# Nanobody design against a Paenibacillus FeS cluster biogenesis domain-containing protein

Target sequence: MMIQLTEAAEQKLKGKLSNSPGVIRLIHDSEGCGCVMSAVPGLEIIEQPGENDVALDTKASYPIYMSRNHEVFFEEALMLDLNSSGLHFRLSSTGQTYSTNVKLVDRRLKA

Starting nanobody, numbered sequentially like the target: QVQLQESGGGLVQPGGSLRLSCAASGTSSSLKDMGWYRQAPGKERELVASIFSRGSTLYAESVEGRFTISRDNVKNTLYLQMNSLKPEDTAMYYCRDFYRRSWGQGTQVTVSS

Modelled complex:
Amino acid sequence: MMIQLTEAAEQKLKGKLSNSPGVIRLIHDSEGCGCVMSAVPGLEIIEQPGENDVALDTKASYPIYMSRNHEVFFEEALMLDLNSSGLHFRLSSTGQTYSTNVKLVDRRLKA
Amino acid sequence: QVQLQESGGGLVQPGGSLRLSCAASGTSSSLKDMGWYRQAPGKERELVASIFSRGSTLYAESVEGRFTISRDNVKNTLYLQMNSLKPEDTAMYYCRDFYRRSWGQGTQVTVSS
Repeated sequence: MMIQLTEAAEQKLKGKLSNSPGVIRLIHDSEGCGCVMSAVPGLEIIEQPGENDVALDTKASYPIYMSRNHEVFFEEALMLDLNSSGLHFRLSSTGQTYSTNVKLVDRRLKA
Repeated sequence: QVQLQESGGGLVQPGGSLRLSCAASGTSSSLKDMGWYRQAPGKERELVASIFSRGSTLYAESVEGRFTISRDNVKNTLYLQMNSLKPEDTAMYYCRDFYRRSWGQGTQVTVSS
């Protein structure tokens, strides 16, 4: 499973990582905005990958992970771009657009 | 403003080849993240192939091994080499500049006997 980032998306994520240790995780969030029956893709910054996280194949300058439990929800080849507003992300495959409003949530512990 | 103009479409027989071009004008910057989309009648526009600033590529499963995306930054031109064409490849093909958020006008590819 692979994910490729446009330069715009890569720069935005790099800015959010900043100088702190962290990695990116792509998720299938089943607890979306009050619609418990719907799941949406999301991005997280986490301190380090967990036991069930796998690295996605990517040429991005930093590693990107996904939980093994979430692989079933995504196709093999993914693209991440900024959306038209430039505030959030657009996640797609060659066959579909998953979302044009993928949000990034920083889950790292604050000291 | 960047302008994108596709060319190289046409009518071919199954098993034939075409090379699509997308010329970018109105910019002095080199091409970065670019893609080819296609739209068949009654269907949604779909991504066929992408090429990224870091040189990686993505292909739709239906065209992998048959189509090759490339770019020439001396000429500011994106290419799609299409080999072993099938009737299912019949569509209007569009060039996309992801960095500048631009679309071309499209070039028609028709594969029929």

All structures and binding effects described here were predicted, and none were measured.

## 1. S53Q and S56E

The CDR2 mutations S53Q and S56E were together computed to be unfavorable. In the starting design, S53 hydrogen-bonded to target E7, while S56 hydrogen-bonded to target Q4 and lay against target K59. The longer side chains may have fitted these sites poorly, but the variant could not be placed reliably on the target. The starting design remained the parent.

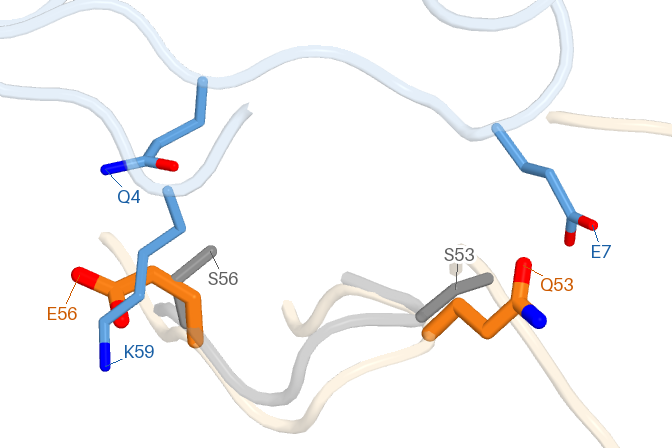
S53Q and S56E overlaid on the parent's pose near target Q4, E7 and K59, with old side chains gray, new ones orange and target residues blue. These views use one predicted model apiece and draw its polar contacts as dashes; a bond that most other predictions lack is treated as absent in the text.

## 2. S53F

On its own, S53F was computed to be favorable. The serine's hydrogen bond to target E7 gave way to a ring resting against target T6, E7 and E10, and binder D33 no longer sat close to the like charge of E7. Glutamates have nonpolar stems, and covering these probably outweighed the lost bond. This variant became the parent.

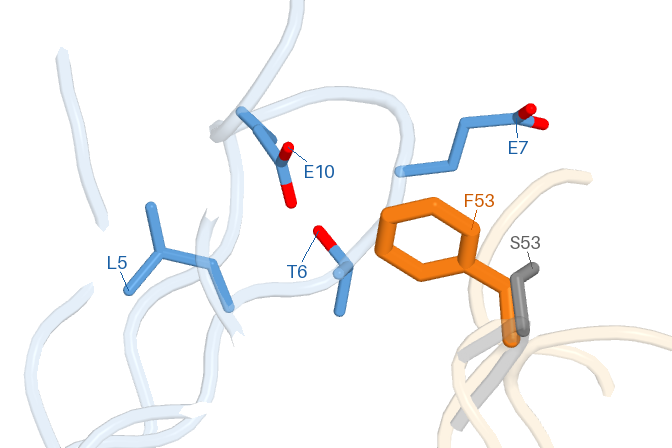
S53F beside target T6, E7 and E10.

## 3. S56E and L58I

Pairing S56E with L58I, also in CDR2, gave a change computed to be unfavorable. E56 traded the hydrogen bond to target Q4 for a salt bridge with target K59. L58 had touched target M2, Q4 and M79, whereas isoleucine, which branches nearer the backbone, reached only Q4. Losing the methionines may have cost more than the salt bridge returned. Neither mutation was kept.

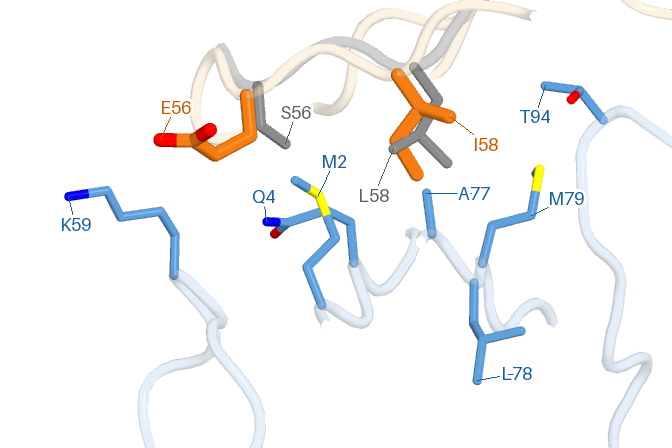
S56E and L58I with target M2, Q4, K59 and M79.

## 4. D33L and F53K

D33L in CDR1, combined with F53K, was computed to be strongly unfavorable. The parent's D33 lay against target T6 and hydrogen-bonded to the backbone of target E7, a bond that a leucine side chain cannot make. Lysine might have complemented the nearby glutamates, but it removed the ring that covered them. No dependable binding mode emerged, and the parent stood.

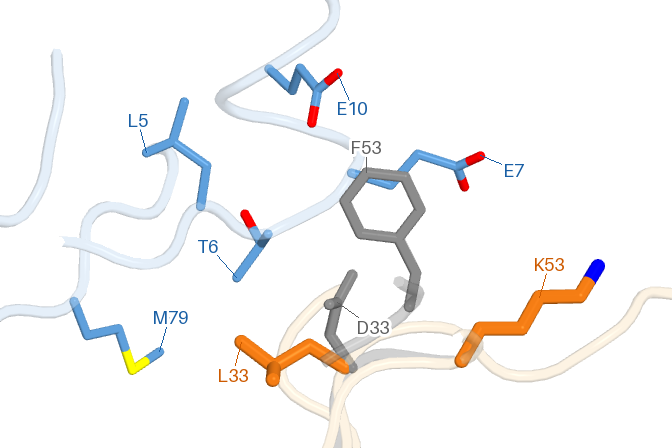
D33L and F53K overlaid on the parent's pose near target T6, E7 and E10.

## 5. S56W and L58I

The calculations rated S56W with L58I as strongly unfavorable, and both were dropped. Tryptophan may have been too bulky for the serine's place by target Q4 and K59, and isoleucine had already failed to reach the target methionines in variant 3. With the variant's placement uncertain, neither explanation could be checked.

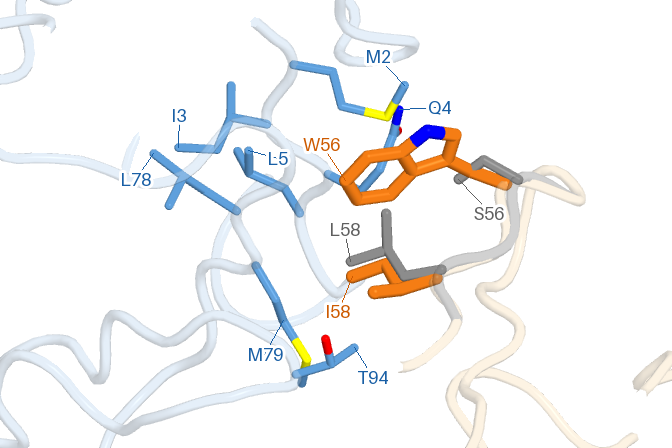
S56W and L58I overlaid on the parent's pose near target M2, Q4 and M79.

## 6. R54N and F98Y

R54N in CDR2 and F98Y in CDR3 were jointly computed to be favorable. N54 gave up the arginine's salt bridge with target E10 and its packing against E10 and K59, but kept a hydrogen bond to the target K59 backbone. Y98 rested on target M79 as the phenylalanine had. These contacts did not explain the gain, though they suggested that the salt bridge was dispensable. Both mutations entered the parent.

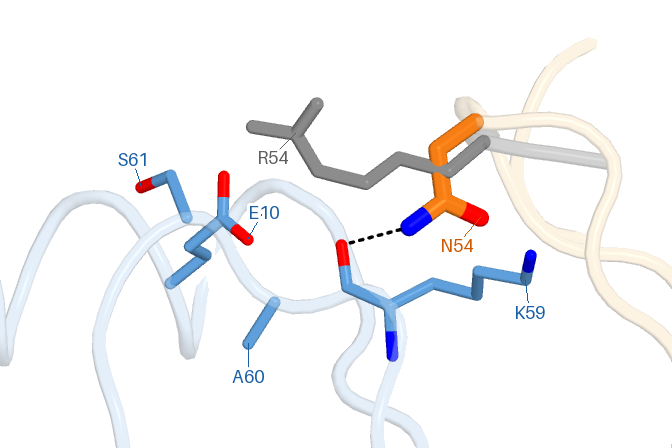
R54N near target E10 and K59.

## 7. F53A

Cutting back the ring with F53A was computed to be unfavorable. Where phenylalanine had covered target T6, E7 and E10, alanine only grazed E7. Binder R101 also lost a hydrogen bond to the target N83 backbone. Like variant 2, this suggested that broad packing mattered at position 53, and F53 stayed.

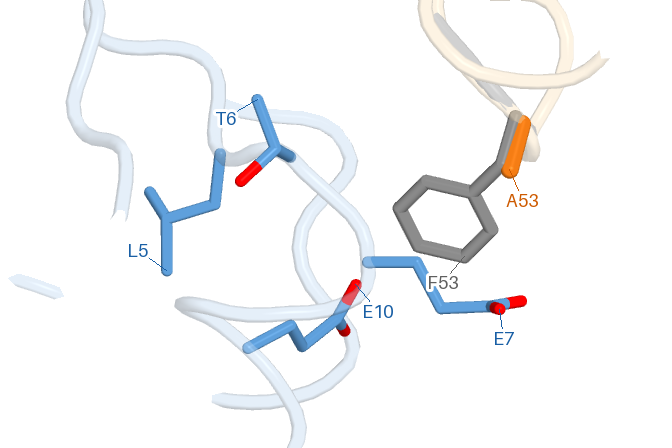
F53A beside target T6, E7 and E10.

## 8. D33F and S56N

For D33F with S56N, the computed effect was strongly unfavorable. Phenylalanine could not replace the aspartate's hydrogen bond to the target E7 backbone, and asparagine added bulk next to target Q4 and K59. Either could have contributed, as the model settled on no reliable complex. The parent was unchanged.

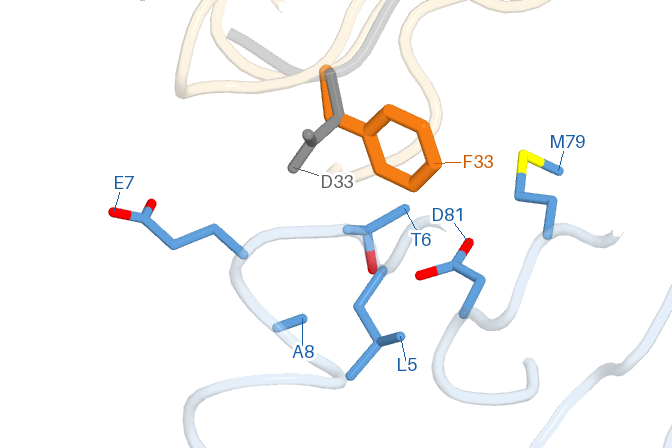
D33F overlaid on the parent's pose near target T6, E7 and A8.

## 9. F52Y and F53Y

Adding hydroxyls to both CDR2 rings, through F52Y and F53Y, was computed to be strongly unfavorable. In the parent, F52 lay across target Q4, L5, T6 and M79, with F53 alongside on target T6, E7 and E10. A hydroxyl at either site may have lacked room or a partner, although the variant's position was too uncertain to tell. Both phenylalanines were retained.

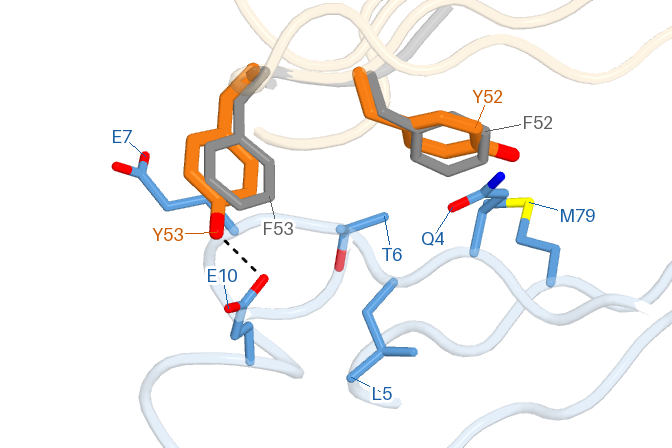
F52Y and F53Y with target Q4, L5, T6, E7, E10 and M79.

## 10. L58G and R101H

The combination of L58G with R101H in CDR3 was computed to be strongly unfavorable. Glycine removed the side chain that had touched target M2, Q4 and M79. R101 had formed a salt bridge with target D81, hydrogen-bonded to the backbone of target L82 and N83, and rested on S84.

The nanobody shifted to a different pose, with H101 against target V54 and hydrogen-bonded to target R68, and G58 just brushing target Q48. Weakening two separate anchors may have released the original arrangement. The variant was discarded.

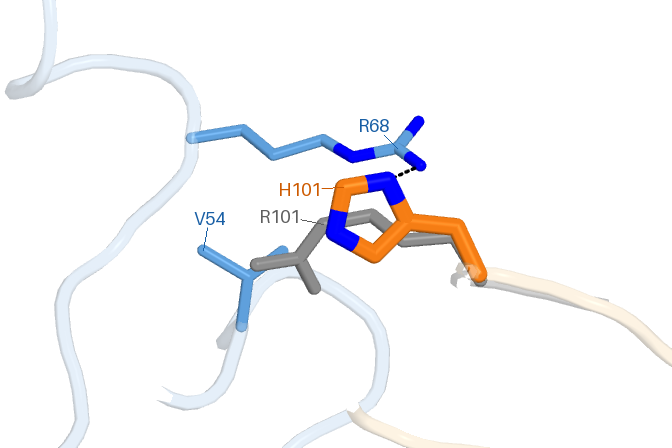
R101H near target V54 and R68, with the parent overlaid on the new pose.

## 11. Y59W and R101P

Y59W in CDR2 and R101P together came out as unfavorable in the calculations. Binder residue 59 only skimmed target T94 with either ring. Proline lost the arginine's contacts along target D81 to S84, which was the likelier cause. Elsewhere, framework L47 gained a backbone hydrogen bond with target T94, and binder R96 approached the like charge of target R90. The parent was kept.

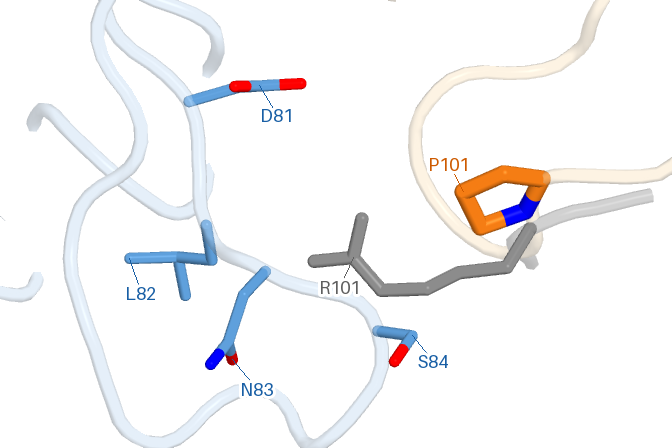
R101P beside target D81, L82, N83 and S84.

## 12. D33N and S56N

D33N with S56N was computed to be strongly unfavorable and was not adopted. Asparagine is close to aspartate in size, so the charge of D33 may have helped it accept a hydrogen bond from the target E7 backbone. However, no trustworthy complex was obtained, and S56N, shared with variant 8, could also have been responsible.

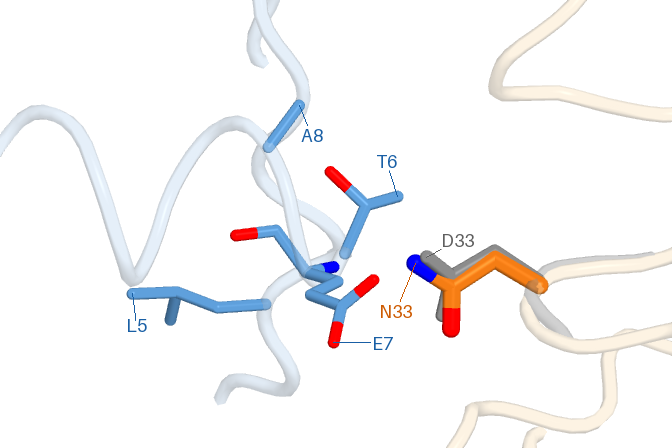
D33N overlaid on the parent's pose near target T6, E7 and A8.

## 13. S56A and R101Y

Together, S56A and R101Y were computed to be favorable. A56 stayed against target Q4 and K59 without the serine's hydrogen bond. Y101 kept contact with target S84 but lost the arginine's salt bridge to target D81 and its backbone hydrogen bonds, while binder R96 came near the like charge of target R90.

The contacts offered no clear reason for the gain. Those polar bonds may have been worth little, since forming them means shedding bound water. This variant became the parent.

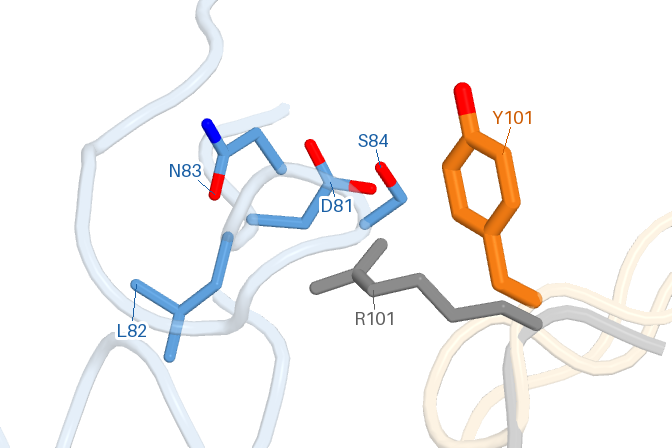
R101Y beside target D81, L82, N83 and S84.

## 14. D33E and L58S

The computed result of D33E with L58S was strongly unfavorable. Glutamate kept the charge but lengthened the side chain that bonded to the target E7 backbone. Serine offered little nonpolar surface to target M2 and M79. Both were plausible costs, but the nanobody's placement was unresolved, and the parent stayed.

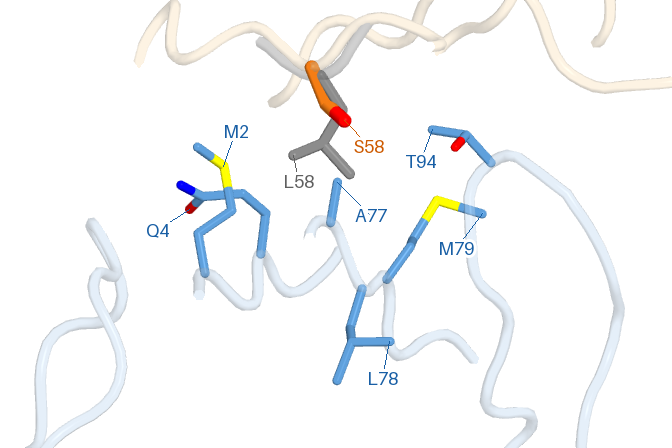
L58S overlaid on the parent's pose near target M2, Q4 and M79.

## 15. K32A and D33Y

Changing adjacent CDR1 residues with K32A and D33Y was computed to be strongly unfavorable. The parent held target E7 in two ways, with K32 forming a salt bridge to its side chain and D33 bonding to its backbone. Removing both may explain why no convincing pose was found. Neither mutation was carried forward.

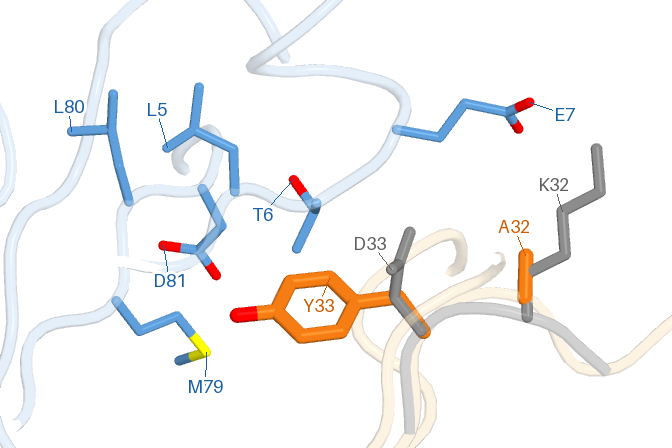
K32A and D33Y overlaid on the parent's pose near target T6 and E7.

## 16. S50A and Y99M

S50A in CDR2 with Y99M in CDR3 was computed to be favorable. Binder residue 50 made only glancing contact with target M79 before and after, and residue 99 had no persistent target contact in either form. The interface therefore did not explain the gain, which may have arisen within the nanobody. Both mutations were kept.

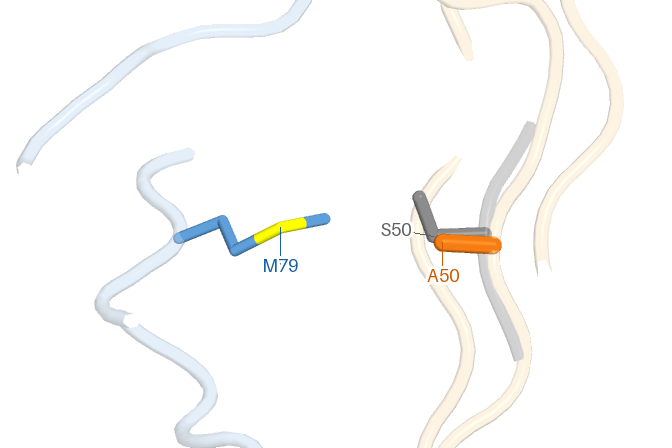
S50A near target M79.

## The resulting design and the target's preferences

Variant 16 was the best overall, carrying S50A, F53, N54, A56, Y98, M99 and Y101 as its changes from the start. Its predicted binding was far more favorable than the starting design's, and its interface was modelled with confidence.

Final sequence: QVQLQESGGGLVQPGGSLRLSCAASGTSSSLKDMGWYRQAPGKERELVAAIFFNGATLYAESVEGRFTISRDNVKNTLYLQMNSLKPEDTAMYYCRDYMRYSWGQGTQVTVSS

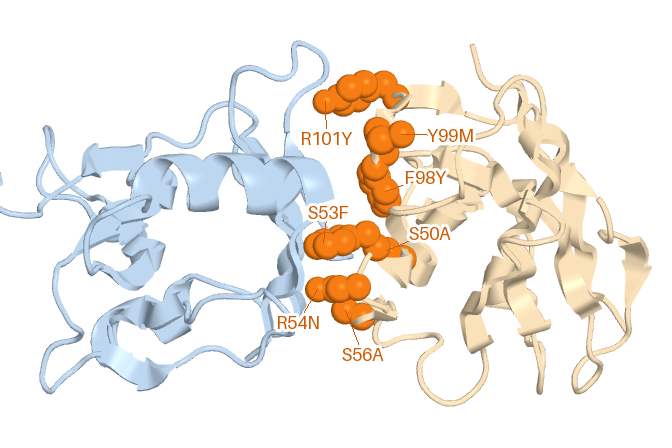
The final complex, with the target pale blue, the nanobody pale orange and side chains that differ from the start as orange spheres.

The predictions favored nonpolar and aromatic packing across the target's N-terminal strand, the start of its adjoining helix, and M79. Binder F52 and L58 covered the strand and M79, and Y98 touched target T6 and M79. F53, on target T6, E7 and E10, was the only gain isolated by a single mutation. Binder K32 and D33 supplied a positive charge for the target E7 side chain and a short acceptor for its backbone.

Around this core, the predictions favored a small residue at binder position 56, N54 bonding to the target K59 backbone, and Y101 against target N83 and S84, where the final model showed a hydrogen bond to the N83 backbone. Salt bridges to target E10 and D81 appeared dispensable.

Changes to avoid, by these predictions, were shrinking F53, replacing D33 or L58, enlarging residue 56, turning both CDR2 phenylalanines into tyrosines, and placing histidine or proline at 101. Apart from F53A, these were tested only in pairs, so their individual costs remained uncertain.